A surface that mixes charged side chains with hydrophobic patches poses a double problem for an antibody: it must cover the nonpolar carbon without stranding the charges that lose their water nearby. The site considered here, on a phospholipase D from Campylobacterales, is such a surface, built from helices, strands and loops. All structures and outcomes below come from computational prediction and may not reflect real binding.

The target sequence is: MKLFFILLLSINIYAQNTLYFFPQDSLEATKDIEKLITNSKENIDIAMYNFGHKKFAKLLNEAQKRGVNVNVFYDKKDVDFKDIKSKKVDKKLHTKIAIFDKRIVVFGSPNWTKKSFNNNYEVLYITDDKKLVSKFNEFFKTLD

The starting antibody Fv is: VH: EVQLQESGTELVKPGASVKISCKASGYDITDYPMHWVKQRPEQGLEWIGYIDILQGWIKYNEKFKVKATLTADQSSSTAYMQLNSLTSEDSAVYFCKRDGGFRNYAEYWGQGTTLTVSS VL: DIELTQSPSSLSASLGGKVTITCKASQDIEDVLGWYQHKPGKGPRLLIHYADTLQPGIPSRFRGSGSGRDYSFSISNLEGGDIATYYCLQDLAGATFGGGTKLEIK

Modelled complex:
């Protein structure tokens, strides 16, 4: 009488889009960004108005040491980017964008600062939608 | 659904080259990197490298950098691995593996290609 | 150049029992570690990624844990279908498999 109690099918999981609202989702978003940095293999591009999040900067420096090509465009920063290629842009850069391996984009309202992730109402989106990611990759080509 | 079909068993002579194929179906081969893995009973599993067709990225384990060459043909949805200057140490099962995505990570593996290098 | 030391190299256990396999990395690998099941004639199957996250469709009797350099994998309520070789994999820097653990069930 033990025919099968496997009620769960293998779930074919396709492109996932995750929307986060801070503060209730801020811890999950933080952990997901950390995982994206640590799992990146080739390339991380960041266009960030204000970069002051020390843990994210530390993880980016470690990714660079592993051979990941890390590029940071910023308007303001309060972190040390050691050997990372970083550049203060010549126009107002008000974006909060990161792209991992040119396939996964993170964007939204929060600057990458401790205050934004711990104390603010924010919205953040993570997506691997090919059309959206392609538009964000093209944006980075326009930064100099 | 997603399937990776590898070429069949290969019997080759020392010093020769062989090209192993991995045909992808059920997805666009440019959407995920393709990895290659070597399996021998006494050595277990060894990562050889990967190819990302869309980005043009190819990365090798240093041990295999001279031994292996990774290529792909998008029009036939097929990834290839060429192994050169074959010796008995190259006798193994070789797997292709599709990389997974973010959050809902799902890998897919080929059935394996058995390569025998005759002495 | 990250090495993984997997222990034990083989196990024998009874149906309904529990086994534990360990994987020690030569440096901190930041939880970037997977556990694989490999049966003859088939490709390996990912069971657990990022040290402790079950793949969809994998029963909760498979568990992963650990951090830093020290990781563990366990199977409880062993079934005949669990006969396989199990591997850990780090892919933080390059990729490295552990030496494997052959599991037999009586």
């Amino acid at each position: 009488m033990k025919l099968f109690f496997i009620l769960l099918l293998s779930i074919n999981i396709y492109a996932q889009n995750t929307l986060y609202f801070f503060p209730q989702d801020s811890l999950e978003a933080t952990k997901d960004i950390e995982k994206l940095i640590t799992n990146s293999k080739e390339n991380i591009d960041i266009a960030m108005y204000n970069f002051g999040h020390k843990k994210f900067a530390k993880l980016l420096n470690e990714a660079q040491k592993r051979g990941v090509n890390v590029n940071v465009f910023y308007d303001k920063k309060d972190v040390d980017f050691k050997d990372i290629k970083s550049k203060k842009v010549d126009k107002k850069l008000h974006t909060k964008i990161a792209i991992f391996d040119k396939r996964i984009v993170v964007f939204g309202s929060p600057n990458w600062t401790k205050k934004s992730f711990n104390n603010n109402y924010e919205v953040l989106y993570i997506t691997d939608d090919k059309k959206l990611v392609s538009k964000f990759n093209e944006f980075f080509k326009t930064l100099d | 659904e997603v399937q990776l079909q590898e070429s069949g068993t290969e019997l080759v002579k020392p010093g020769a080259s062989v090209k192993i194929s991995c045909k992808a179906s059920g997805y666009d081969i440019t959407d995920y990197p393709m990895h290659w893995v070597k399996q021998r009973p006494e050595q277990g599993l060894e990562w050889i490298g990967y190819i990302d067709i869309l980005q043009g990225w190819i990365k090798y384990n240093e041990k295999f950098k001279v031994k292996a060459t990774l290529t792909a043909d998008q029009s036939s949805s097929t990834a290839y691995m060429q192994l050169n200057s074959l010796t008995s140490e190259d006798s193994a099962v070789y797997f292709c593996k599709r990389d997974g995505g973010f959050r809902n990570y799902a890998e897919y593996w080929g059935q394996g290609t058995t390569l025998t290098v005759s002495s | 150049d990250i090495e993984l030391t997997q222990s034990p190299s083989s196990l024998s256990a009874s149906l309904g029992g529990k086994v534990t396999i360990t994987c020690k990395a030569s440096q901190d690998i930041e939880d970037v570690l997977g556990w694989y099941q490999h049966k003859p004639g088939k490709g390996p199957r990912l069971l657990i990624h990022y040290a402790d996250t079950l793949q969809p469709g994998i029963p909760s009797r498979f568990r992963g844990s650990g951090s830093g350099r020290d990781y563990s994998f366990s199977i409880s309520n062993l079934e005949g279908g669990d006969i396989a070789t199990y591997y850990c994999l780090q892919d933080l820097a390059g990729a490295t498999f552990g030496g494997g653990t052959k599991l037999e069930i009586k």

HC and LC denote the binder's heavy and light chains, and numbering runs sequentially along each chain. Every round modifies the current lead and is compared with it.

The first round makes HC Q55→N + F102→L. HC Q55, in CDR-H2, rests against target K102, while HC F102, in CDR-H3, contacts target D32, L36, I104 and I126. After these mutations, the binder is predicted to bind tighter, and it becomes the current lead. HC N55 keeps the lysine contact, and HC L102 settles among target L36, N39, F100, D101 and I104. Next door, HC R103 trades its salt bridges for a hydrogen bond to the backbone of target Q16 and contact with target I104. This repacking may help, but neither mutation can be credited alone.

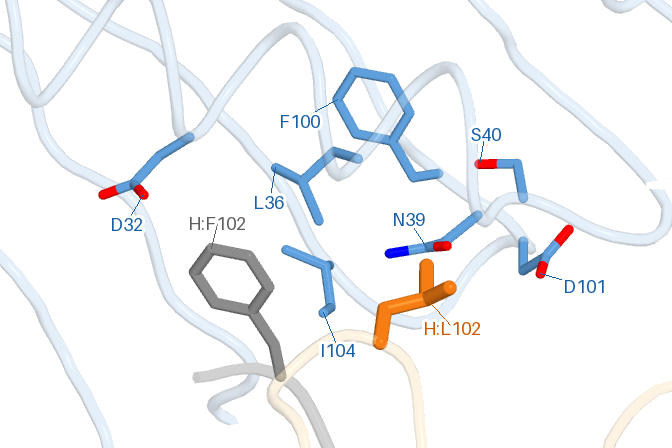
HC F102→L near target L36, N39, F100 and I104, with the old side chain in gray, the new in orange and target residues in blue. In every panel, a dashed line is a polar contact in that particular model; a bond that most other predictions lack is treated as absent in the text.

HC D52→Q replaces a CDR-H2 aspartate that forms a salt bridge with target R103. With this mutation, the binder is expected to bind far less tightly, and it is set aside. No reliable pose emerges. Glutamine is both longer and uncharged, so the arginine probably needs a short, negative partner here.

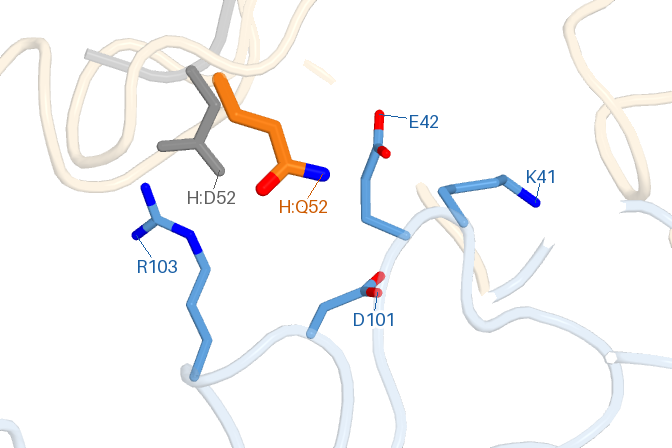
HC D52→Q laid onto the earlier design's pose, near target E42, D101 and R103.

The third round combines HC Y32→W + HC R103→S + LC Y50→D. HC Y32, in CDR-H1, grazes target R103. HC R103 hydrogen-bonds to target Q16 and T18 and lies against target I104, and LC Y50, in CDR-L2, contacts target K35. The predicted effect on binding is detrimental, so the lead stands. The pose shifts: HC W32 meets target R103 and D128, HC S103 only brushes target Q16, and LC D50 adds a hydrogen bond to target N39. HC L102 loses part of its packing. The bulkier tryptophan or the much shorter serine could have unseated CDR-H3.

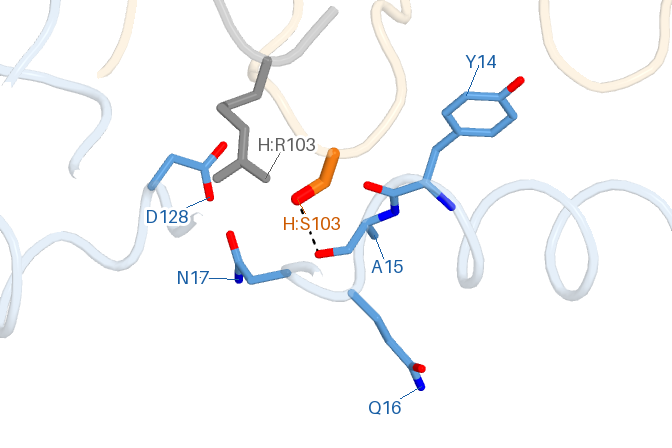
HC R103→S near target Y14, Q16 and N17, with the old binder laid onto the new pose.

LC L92→Y alters a CDR-L3 leucine lying against target R66. After this mutation, the binder is predicted to bind tighter, and the tyrosine is carried forward. It keeps the contact and adds a backbone hydrogen bond to the arginine, while LC E30 gains a salt bridge with target K58. A broad aromatic ring plausibly suits the flat, cationic guanidinium group better than leucine does.

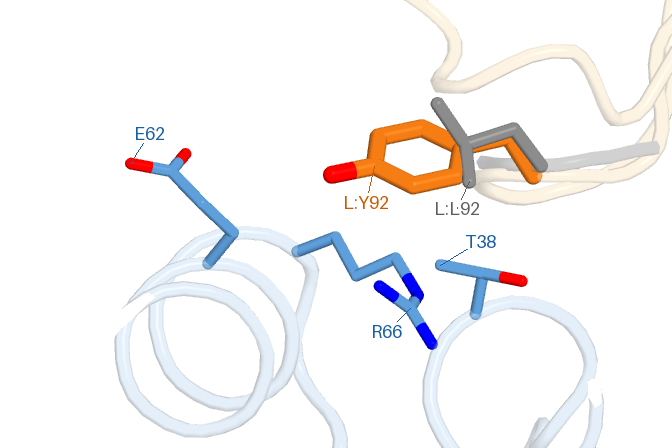
LC L92→Y near target T38, E62 and R66.

Next comes HC Y50→G + LC V32→Y. HC Y50, in CDR-H2, covers target K41 and E42 and hydrogen-bonds to the latter, while LC V32, in CDR-L1, touches target T38. With this pair, the binder is expected to bind much less tightly, and both mutations are dropped. The complex cannot be modelled with confidence. Glycine may leave a cavity, or tyrosine may crowd the target helix, and the two explanations cannot be separated.

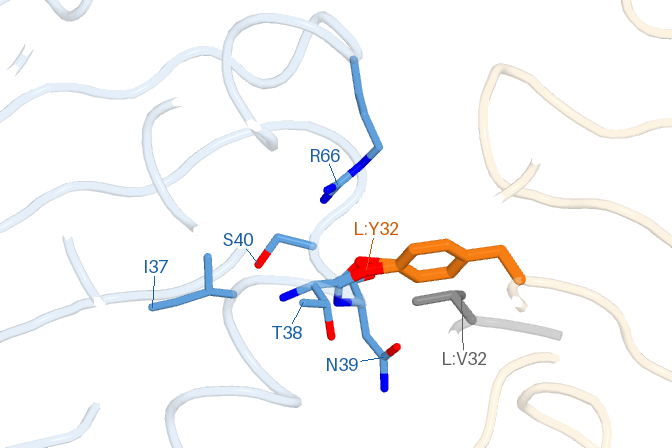
LC V32→Y near target T38, N39 and R66.

The sixth round makes HC N104→T + LC E30→Y + LC D91→F. HC N104, in CDR-H3, has no lasting contact. LC E30, in CDR-L1, touches target T38 and L59 and pairs with target K58. LC D91, in CDR-L3, engages target K41 through packing, a salt bridge and a backbone hydrogen bond. The predicted effect is favorable, and all three enter the current lead. HC T104 reaches target Q16, LC Y30 spreads across target T38, L59 and E62, and LC F91 retains everything but the salt bridge. HC R103 also gains bonds to target Y20 and D32. Broader packing may outweigh the lost ion pairs, although the individual contributions are unknown.

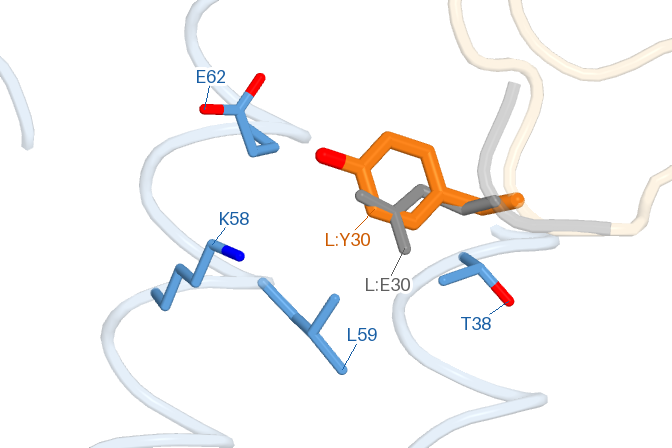
LC E30→Y near target T38, K58, L59 and E62.

HC I53→P + HC N55→Q + LC F91→D follows. In CDR-H2, HC I53 makes no persistent contact and HC N55 skims target D101, K102 and R103, while LC F91 lies on target K41. After these mutations, the binder is predicted to bind much as before, and the lead is retained. HC P53 stays clear of the target, HC Q55 contacts target K102, and LC D91 restores the salt bridge. Barring offsetting effects, target K41 accepts either a ring or a carboxylate, perhaps because the backbone hydrogen bond survives with both.

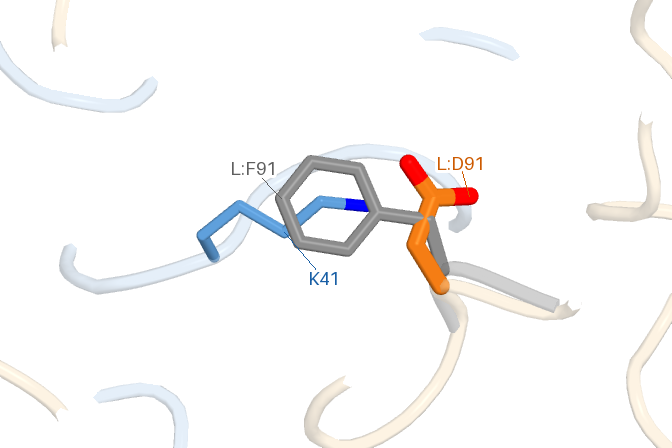
LC F91→D beside target K41.

HC L54→F + LC Y92→W enlarges two residues that lie against arginines: the CDR-H2 leucine on target R103, and the tyrosine on target R66, to which it also hydrogen-bonds. With both mutations, the binder is expected to bind about as tightly, and neither is kept. HC F54 makes only glancing contact. LC W92 loses the side-chain hydrogen bond but keeps the backbone one and extends to target T38 and E62, which may compensate.

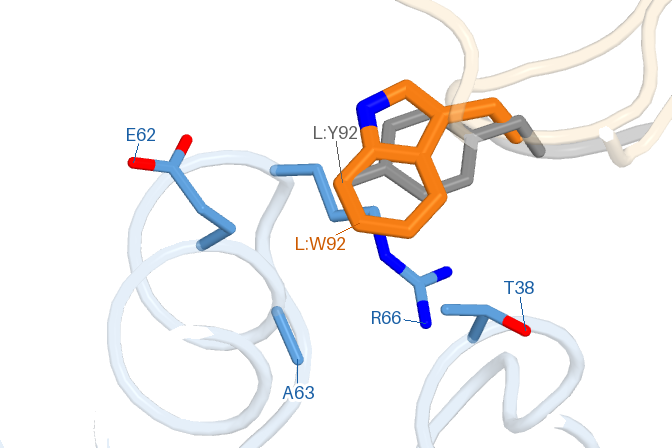
LC Y92→W near target T38, E62 and R66.

HC L102→Y replaces the leucine nestled among target L36, N39, F100, D101 and I104. The predicted effect is neutral, so leucine stays. Tyrosine keeps most of this packing and hydrogen-bonds to target D101, but its neighbors HC R103 and T104 give up some contacts. The gain and the losses appear to cancel.

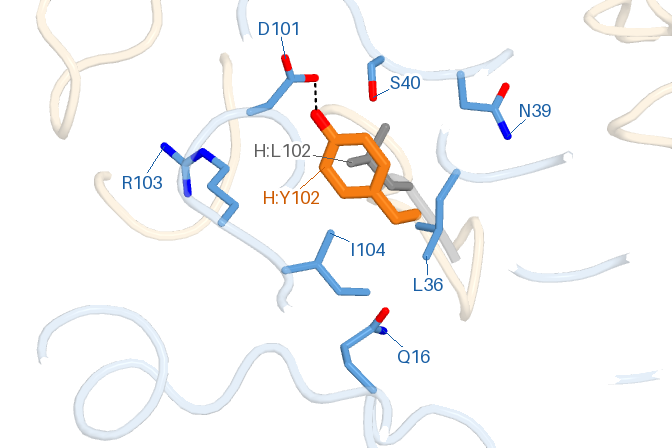
HC L102→Y near target L36, N39, D101 and I104.

The tenth round makes HC L102→H + LC V32→S + LC Y92→H. These residues cover, respectively, the target's L36 and I104 patch, its T38 and N39, and its R66. After these mutations, the binder is predicted to bind more loosely, and the variant is discarded. HC H102 touches only target L36 and I104, and LC S32 exchanges packing for a hydrogen bond to target N39. LC H92 still contacts target R66 but hydrogen-bonds to the backbone of target T38 instead. Together, the new polar contacts probably fail to repay the lost nonpolar burial.

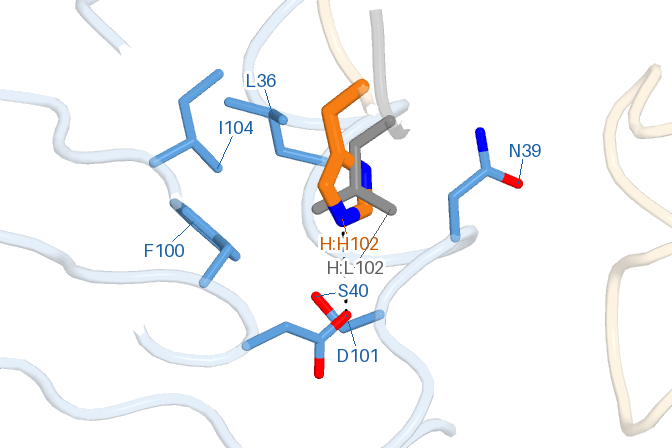
HC L102→H near target L36, N39, F100 and I104.

HC R103→L + T104→I changes the middle of CDR-H3. The arginine hydrogen-bonds to target Q16, T18 and Y20, pairs with target D32 and lies along target L36, I104 and I126, while the threonine touches target Q16. With this pair, the binder is expected to bind just as tightly, and the lead is unchanged. HC L103 contacts target Q16, D32, K35, L36 and I126, and HC I104 reaches target Y14. Hydrophobic packing can apparently stand in for the polar network, which suggests that bulk matters more than charge at HC position 103.

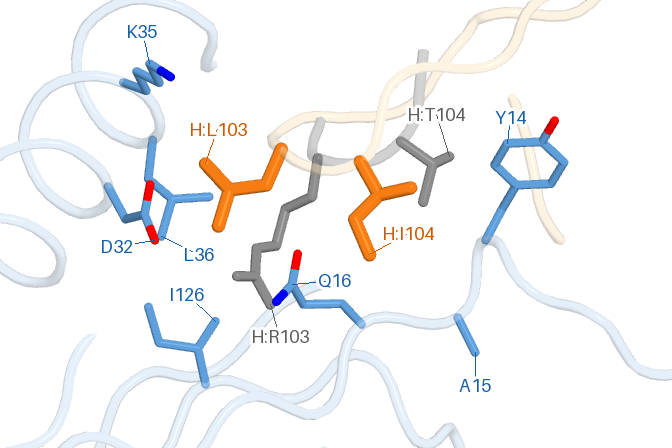
HC R103→L + T104→I near target Y14, Q16, D32, L36 and I126.

HC L102→F restores the starting residue in place of the leucine that spans target L36, N39, F100, D101 and I104. The predicted effect is neutral, and the reversion is not adopted. Phenylalanine contacts target D32, L36 and I104, and HC R103 loses some packing. In this background either hydrophobe seems adequate, which cautions against attributing the first round's gain to leucine alone.

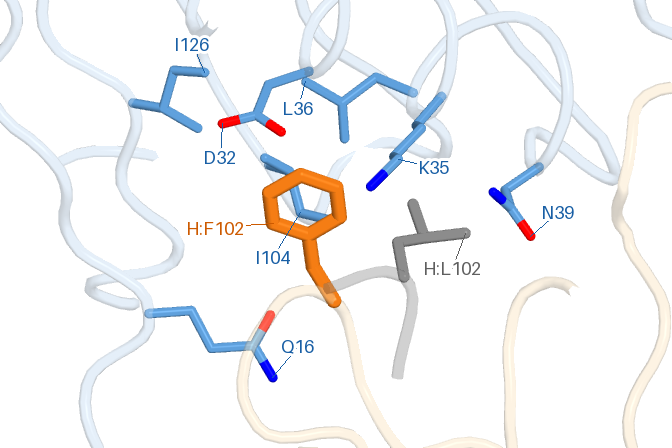
HC L102→F near target D32, L36, I104 and I126.

HC D52→Y + L102→M replaces the salt-bridge partner of target R103 and the leucine on the target's hydrophobic patch. After these mutations, the binder is predicted to bind far more loosely, and the lead stands. Methionine preserves the leucine's contacts and adds target S40. Tyrosine packs against and hydrogen-bonds to target R103, but that arginine loses its contacts with HC T30, D31 and L54. Since glutamine alone at HC position 52 also fares very poorly, removal of the aspartate is the likelier cause.

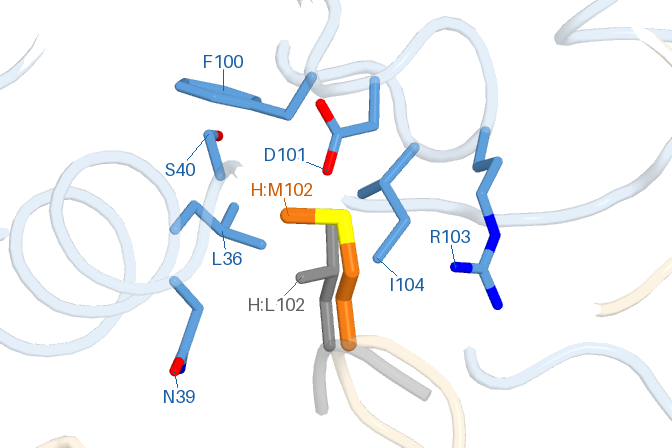
HC L102→M near target L36, S40, F100 and I104.

LC Y50→D, now made alone, removes a ring that lies on target K35 and N39 and hydrogen-bonds to target T38. With this mutation, the binder is expected to bind about as tightly, and tyrosine is retained. Aspartate offers only a hydrogen bond to target N39, and CDR-H3 sheds some contacts, so the contacts do not explain the tolerance. The result does point toward the HC mutations as the source of the third round's loss.

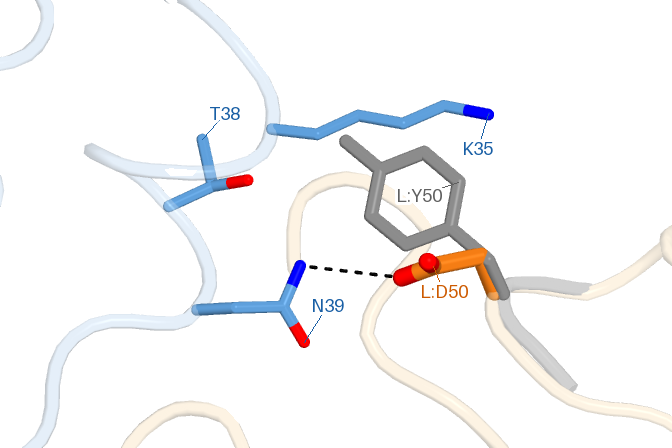
LC Y50→D near target K35, T38 and N39.

HC P33→K replaces a CDR-H1 proline at the very edge of target R103. The predicted effect is strongly detrimental, and the mutation is rejected. No dependable pose is found. Lysine may repel or crowd the arginine, and removing proline may also loosen the loop.

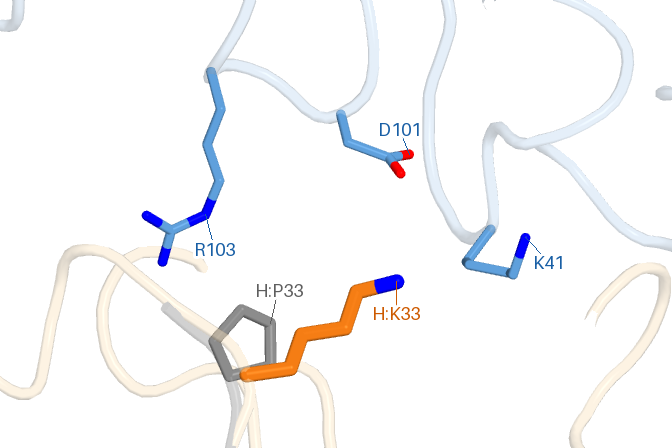
HC P33→K laid onto the earlier design's pose, near target K41, D101 and R103.

The best design overall is the lead from the sixth round, carrying HC Q55→N + F102→L + N104→T and LC E30→Y + D91→F + L92→Y. It is predicted to bind far more tightly than the starting antibody, with a confidently modelled interface.

Its sequence is: VH: EVQLQESGTELVKPGASVKISCKASGYDITDYPMHWVKQRPEQGLEWIGYIDILNGWIKYNEKFKVKATLTADQSSSTAYMQLNSLTSEDSAVYFCKRDGGLRTYAEYWGQGTTLTVSS VL: DIELTQSPSSLSASLGGKVTITCKASQDIYDVLGWYQHKPGKGPRLLIHYADTLQPGIPSRFRGSGSGRDYSFSISNLEGGDIATYYCLQFYAGATFGGGTKLEIK

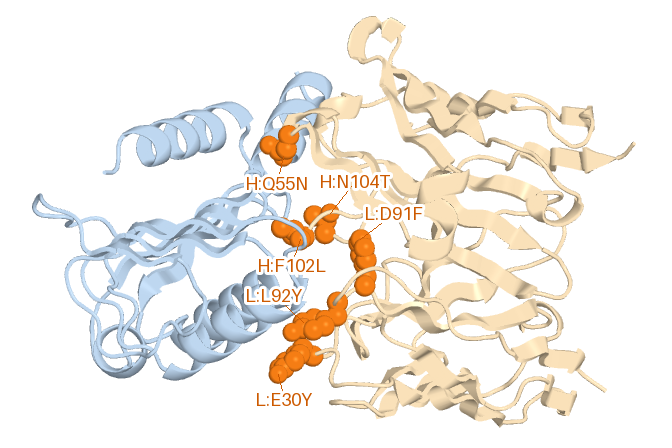
The whole final complex, with the target in pale blue, the binder in pale orange and the side chains that differ from the start as orange spheres.

The predictions favor, above all, preserving the setting of target R103: a short carboxylate at HC D52, backbone hydrogen bonds from HC T30 and D31, and proline rather than lysine at HC position 33. The target's L36 and I104 patch is best served by a sizeable, largely nonpolar residue at HC position 102, where leucine, phenylalanine and tyrosine are comparable, with arginine or leucine beside it at 103. Target R66 favors a large aromatic at LC position 92, and tyrosine at LC position 30 is compatible with the helical face at target T38, L59 and E62. LC positions 50 and 91 appear to accept either a ring or a carboxylate. On the weaker evidence of combined mutations, the predictions also favor keeping HC Y50 against target E42 and the compact LC V32 against target T38, and they disfavor trading several packing residues for small or polar ones at once.